# Mutating a nanobody against an ABM domain-containing protein

The starting design was a 118-residue nanobody directed at an ABM domain-containing protein. Every structure and binding change described here was computed, and none was measured.

Target sequence: MIVLAGNITFDPERSDDMLAAVATVVEATRAEEGCLEYVIAADPLIAGQLNLFERWESDEHLGAHQKADHSRIFQRALGDCGMSGVSIERYDGASVTKLL

Starting nanobody: QVQLVESGGGLVQPGGSLRLSCAASGFDIEDYENNWYRQVPGQGLEWVTSIIFDFYPTYADSVKGRFTVSRDNPKSTVSLQMNSLKPEDTGVYYCMARQFYHPNYYHWGQGTQVTVSS

Residues are numbered sequentially along each chain, without an antibody numbering scheme. In CDR1, the binder's Asp28 and Asp31 formed salt bridges with target Arg72. In CDR2, Phe53 and Phe55 lay against a target patch made of Gln75, Leu78, Gly79 and Met83, while Tyr56 covered target Met83 through Val86. In CDR3, Phe100 rested on target Gln66, and His102 hydrogen-bonded to target Asp59. Between them, Tyr101 met target Leu4, Leu62 and Ile88 and made a backbone hydrogen bond with target Arg90.

Each mutant was built from and compared with the parent sequence, meaning the best design up to that point.

1. With I52R in place, the binder was predicted to bind far more loosely. Ile52 in CDR2 had only grazed target Val86, yet with arginine the binder could not be placed reliably. A long, charged side chain probably fitted poorly beside this nonpolar spot.

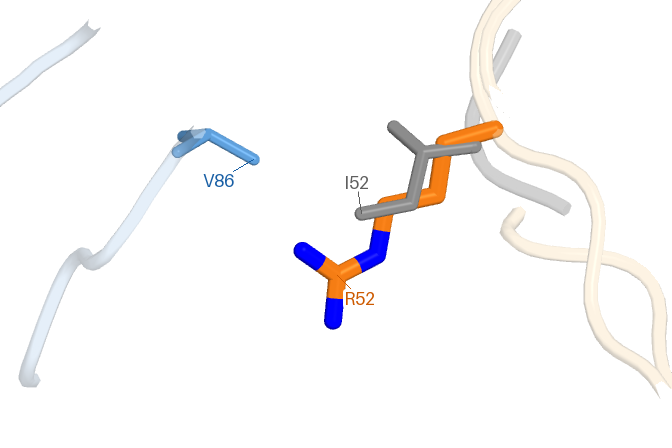
I52R near target Val86, with the old side chain in gray, the new one in orange and the target residue in blue. Each close-up shows one of several predicted models, with close polar atoms joined by dashes; the text follows the consensus of the predictions, so the two can differ.

2. The Q99N form gripped the target more tightly in the model and became the parent sequence. Gln99 in CDR3 had merely brushed target Gln66, whereas the shorter asparagine hydrogen-bonded to it. The binder's Asp31 also gained contact with target Gln66 and a salt bridge to target Lys67, and its His102 settled against target Leu62.

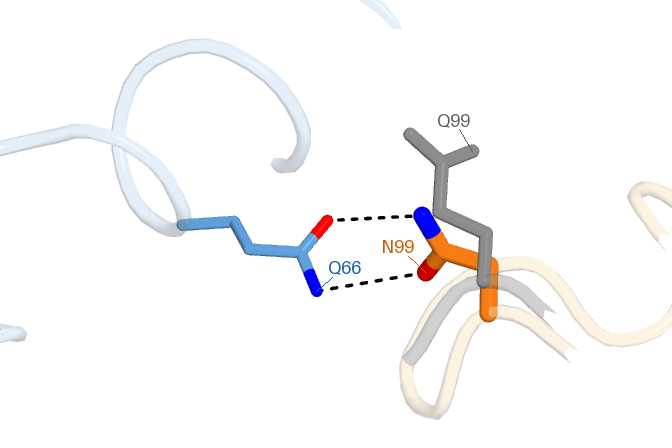
Q99N beside target Gln66.

3. H102D was predicted to be far looser than the parent sequence, with no dependable binding position. The histidine had lain against target Asp59 and Leu62, hydrogen-bonding to the former's backbone. Aspartate presumably put two negative charges too close together.

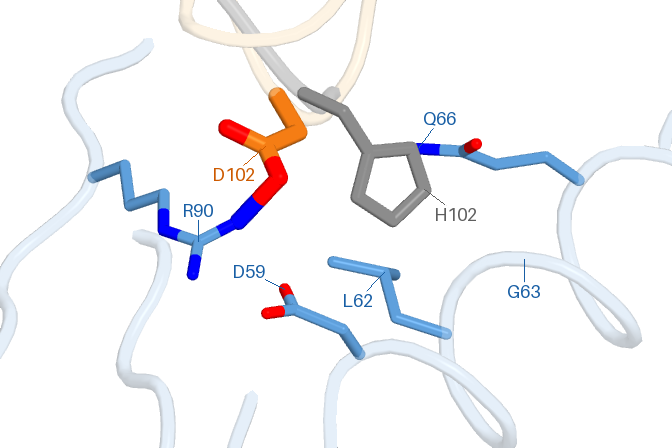
H102D with target Asp59, Leu62 and Arg90.

4. Once Y101V was introduced, computed binding weakened sharply and the binder's placement became uncertain. The tyrosine had nestled among target Leu4, Leu62, His65 and Gln66. Valine, although hydrophobic, was probably too short to fill that space.

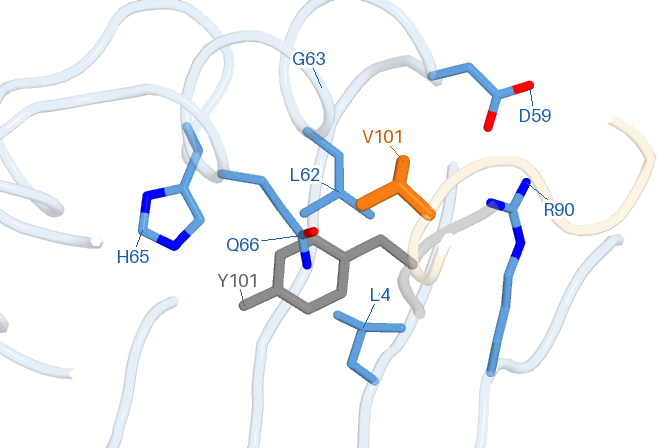
Y101V among target Leu4, Leu62, His65 and Gln66.

5. The mutant combining H102N and Y105N had a tighter predicted grip, and both mutations were kept. Asn102 gave up the histidine's hydrogen bond and only skimmed target Asp59 and Arg90, while CDR3 position 105 made no lasting contact before or after. The contacts did not explain the gain, and neither mutation could be credited alone.

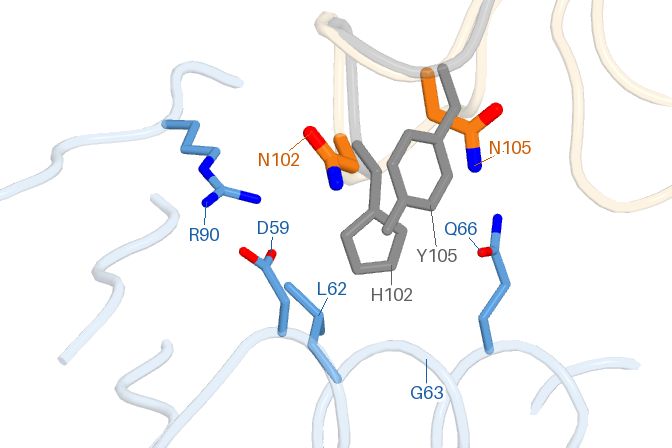
H102N and Y105N, with target Asp59, Leu62 and Arg90.

6. F55M came out far looser than the parent sequence in the prediction. The phenylalanine had spanned target Gln75, Leu78, Gly79 and Met83, of which methionine retained only Gly79. A flexible chain apparently could not replace a broad, flat ring on this surface.

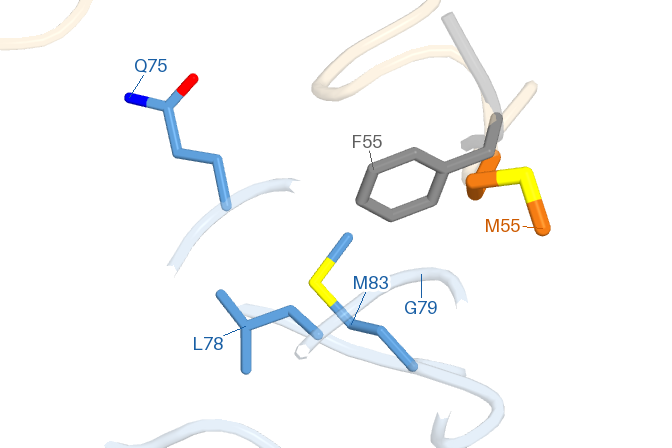
F55M against target Gln75, Leu78, Gly79 and Met83.

7. With D28G, the binder was expected to bind about as before, and the parent sequence stayed unchanged. Glycine removed a salt bridge to target Arg72. That pairing seemed dispensable, perhaps because the binder's Asp31 could engage the same arginine.

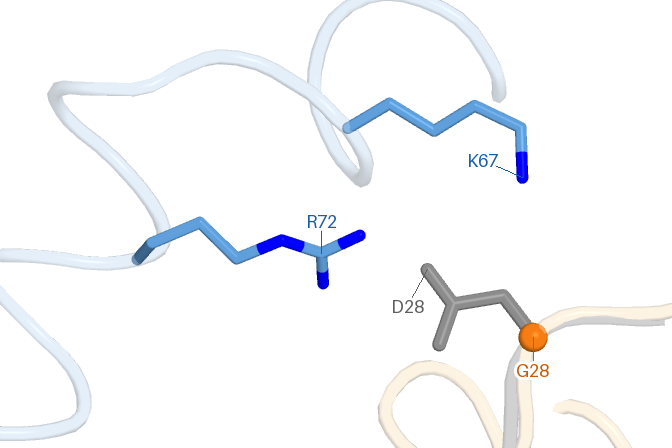
D28G near target Lys67 and Arg72.

8. The Y101Q form held the target far less tightly in the model, and no convincing complex emerged. Glutamine has more reach than valine, but its polar amide was probably a poor substitute for the ring against target Leu4 and Leu62.

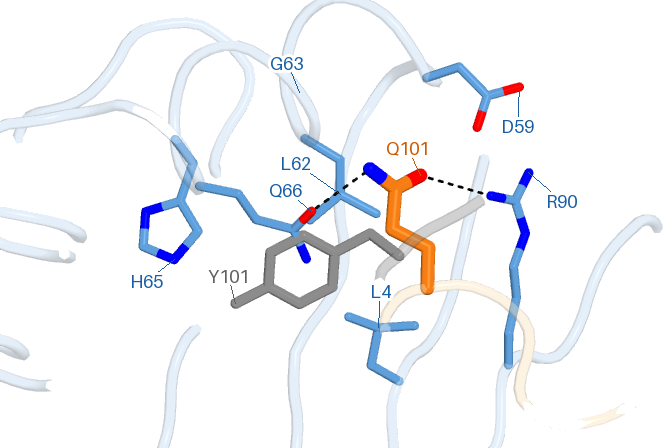
Y101Q with target Leu4, Leu62, His65 and Gln66.

9. Y101S together with P103Y was computed to be far looser than the parent sequence, leaving the binding position unresolved. Serine removed the ring beside the target's leucines, while tyrosine replaced a CDR3 proline that had lightly touched target Arg90. Either mutation could have contributed.

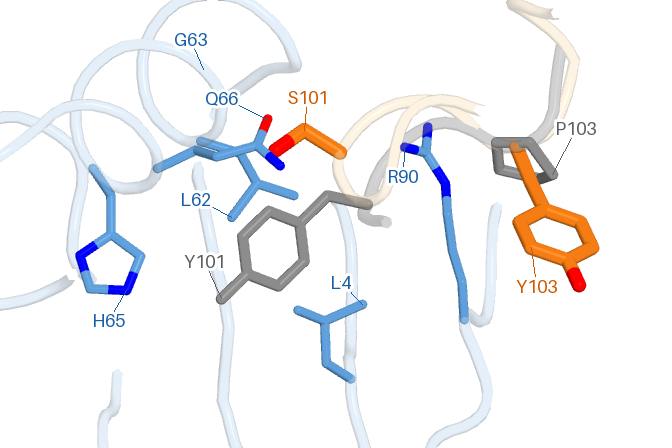
Y101S and P103Y laid onto the earlier design's pose, with target Leu4, Leu62 and Arg90.

10. After F100Y, the binder was predicted to bind more tightly, and the mutation joined the parent sequence. Both the old and new rings made only glancing contact with target Gln66. The added hydroxyl may have suited these polar surroundings, but the contacts showed no clear cause.

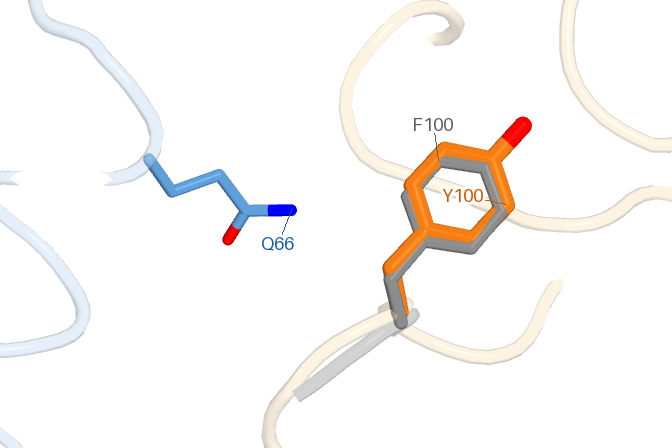
F100Y beside target Gln66.

11. The E30T form gripped about as tightly in the model and was not kept. Glu30 in CDR1 had hovered at the edge of target Arg72 and Gln75. Threonine hydrogen-bonded to that arginine, but losing a complementary negative charge may have offset the new bond.

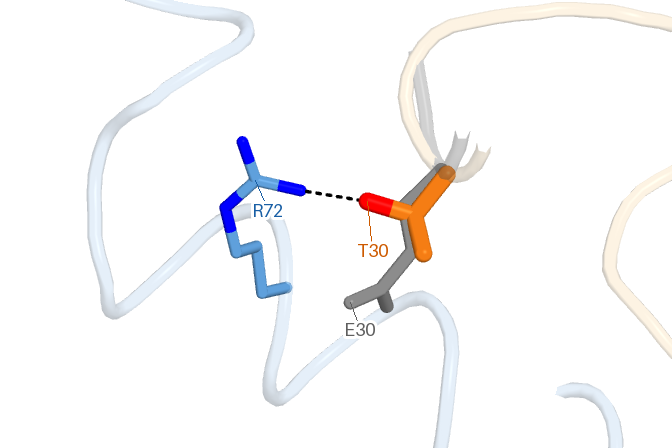
E30T beside target Arg72.

12. Y101S alone was predicted to be far looser than the parent sequence, with no reliable fit to the target. Serine was therefore enough to cause a large loss without P103Y, probably because it was too small and polar to cover target Leu4 and Leu62.

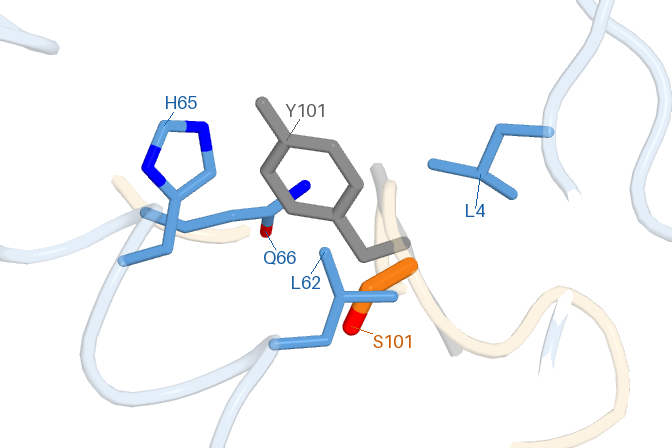
Y101S among target Leu4, Leu62, His65 and Gln66.

13. Once F53A was made, modelled binding fell steeply and the binder had no well-defined position. The CDR2 ring had rested on target Gln75 and Met83, and alanine's methyl group likely left that surface uncovered.

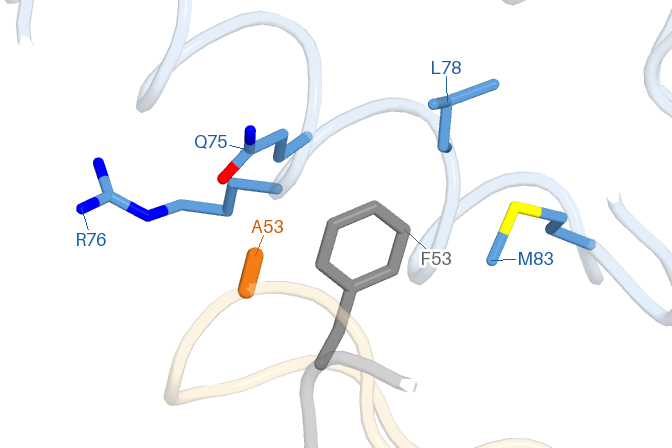
F53A with target Gln75, Arg76, Leu78 and Met83.

14. The mutant carrying D28E and Y101I had a weaker predicted grip and was set aside. Glu28 formed salt bridges with both target Lys67 and Arg72, and the binder's Glu30 gained contact with that arginine. Ile101 still met target Leu62 and Gln66 and kept the backbone bond to target Arg90, but lost target Leu4. Its fit may have been the problem, although the two mutations were not tested separately.

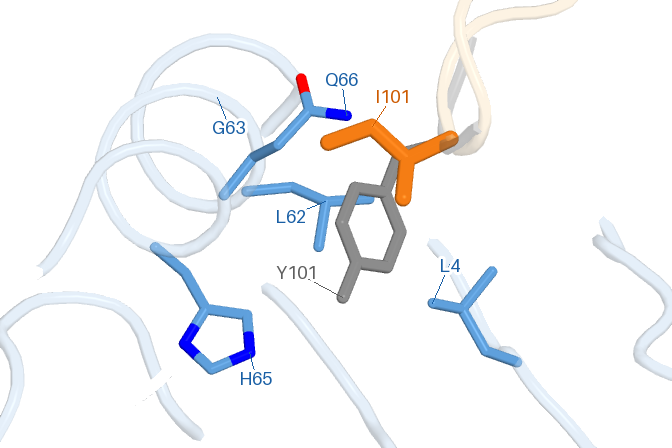
Y101I among target Leu4, Leu62, His65 and Gln66.

15. I52L was computed to be tighter than the parent sequence and was carried forward. Like isoleucine, leucine only grazed target Met83 and Val86. Elsewhere, the binder's Tyr100 settled onto target Gln66, while its Tyr56 lost a hydrogen bond to the backbone of target Ser84. A subtle shift in seating may have helped, since the local contacts offered no explanation.

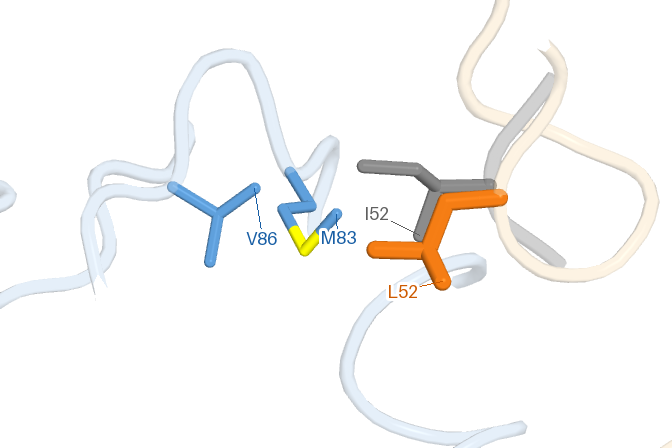
I52L near target Met83 and Val86.

16. With F53S, the binder was expected to bind far more loosely and could not be positioned with confidence. Serine, like alanine, removed the ring from target Gln75 and Met83, again suggesting that this site needed nonpolar bulk.

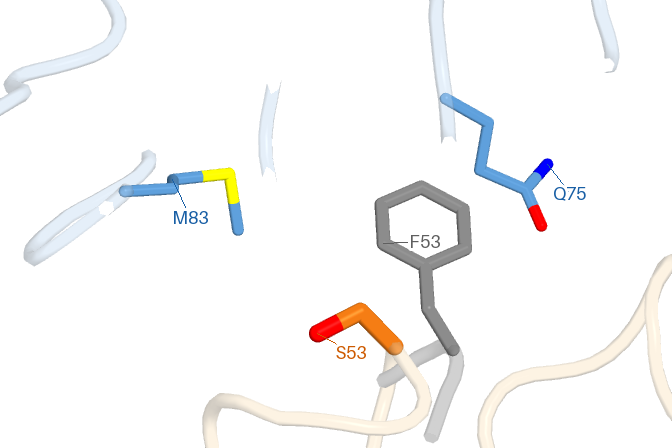
F53S laid onto the earlier design's pose, with target Gln75 and Met83.

17. The Y101L form held on about as tightly in the prediction, so the parent sequence kept its tyrosine. Leucine lost target Leu4 and His65 but preserved contact with target Leu62 and Gln66 and the backbone bond to target Arg90. Neither an aromatic ring nor contact with target Leu4 therefore appeared essential. Isoleucine had kept the same contacts, so that mutant's loss may have reflected its different branching or the accompanying D28E.

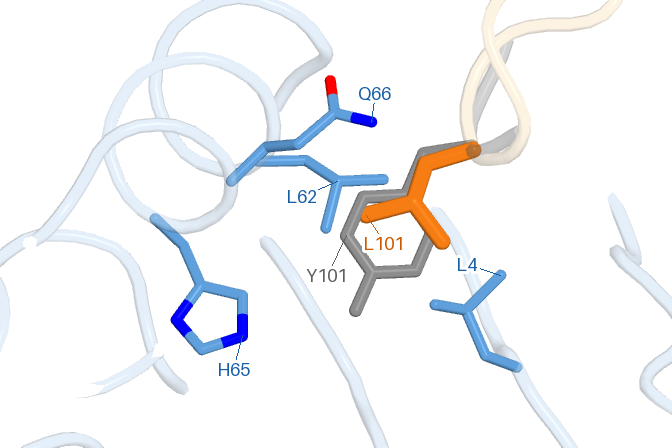
Y101L with target Leu4, Leu62, His65 and Gln66.

18. Y56V was predicted to be far looser than the parent sequence and gave no trustworthy arrangement of the complex. The CDR2 tyrosine had stretched along target Met83, Ser84, Gly85 and Val86, where a loop runs into a strand. Valine was probably too compact to cover that stretch.

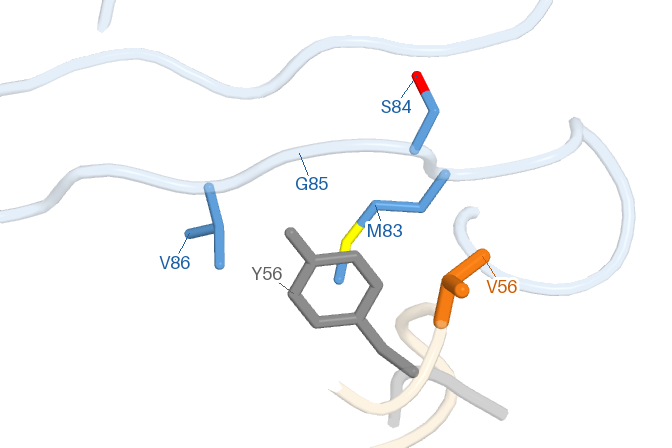
Y56V laid onto the earlier design's pose, with target Met83 through Val86.

The best design overall was mutant 15, carrying I52L, Q99N, F100Y, H102N and Y105N. It was predicted to bind far more tightly than the starting nanobody. Its confidently modelled interface also included a salt bridge from Glu30 to target Arg72 and a hydrogen bond from Tyr100 to target Gln75.

Final nanobody: QVQLVESGGGLVQPGGSLRLSCAASGFDIEDYENNWYRQVPGQGLEWVTSILFDFYPTYADSVKGRFTVSRDNPKSTVSLQMNSLKPEDTGVYYCMARNYYNPNNYHWGQGTQVTVSS

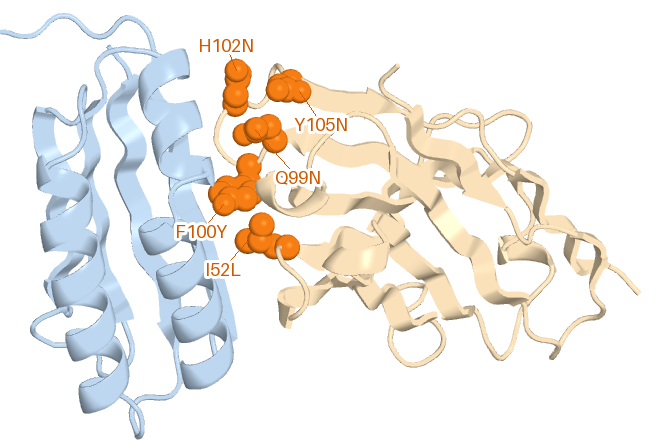
The final complex, with the target in pale blue, the binder in pale orange and the side chains that differ from the start as orange spheres.

For this target, the predictions favored two hydrophobic anchors. One was the binder's Phe53, Phe55 and Tyr56, whose rings covered the target patch running from Gln75 to Val86. The other was a large side chain at binder position 101, either tyrosine or leucine, against target Leu62 and Gln66. Around these, the preferred binder residues were leucine at 52, asparagine at 99 to bond with target Gln66, tyrosine at 100, and asparagines at 102 and 105, tested only as a pair. Acidic CDR1 residues complemented target Lys67 and Arg72, although the binder's Asp28 and Glu30 were each replaceable.

The predictions argued against replacing the CDR2 rings with smaller or flexible side chains, using valine, serine or glutamine at binder position 101, putting arginine at 52, or placing a negative charge at 102 beside target Asp59.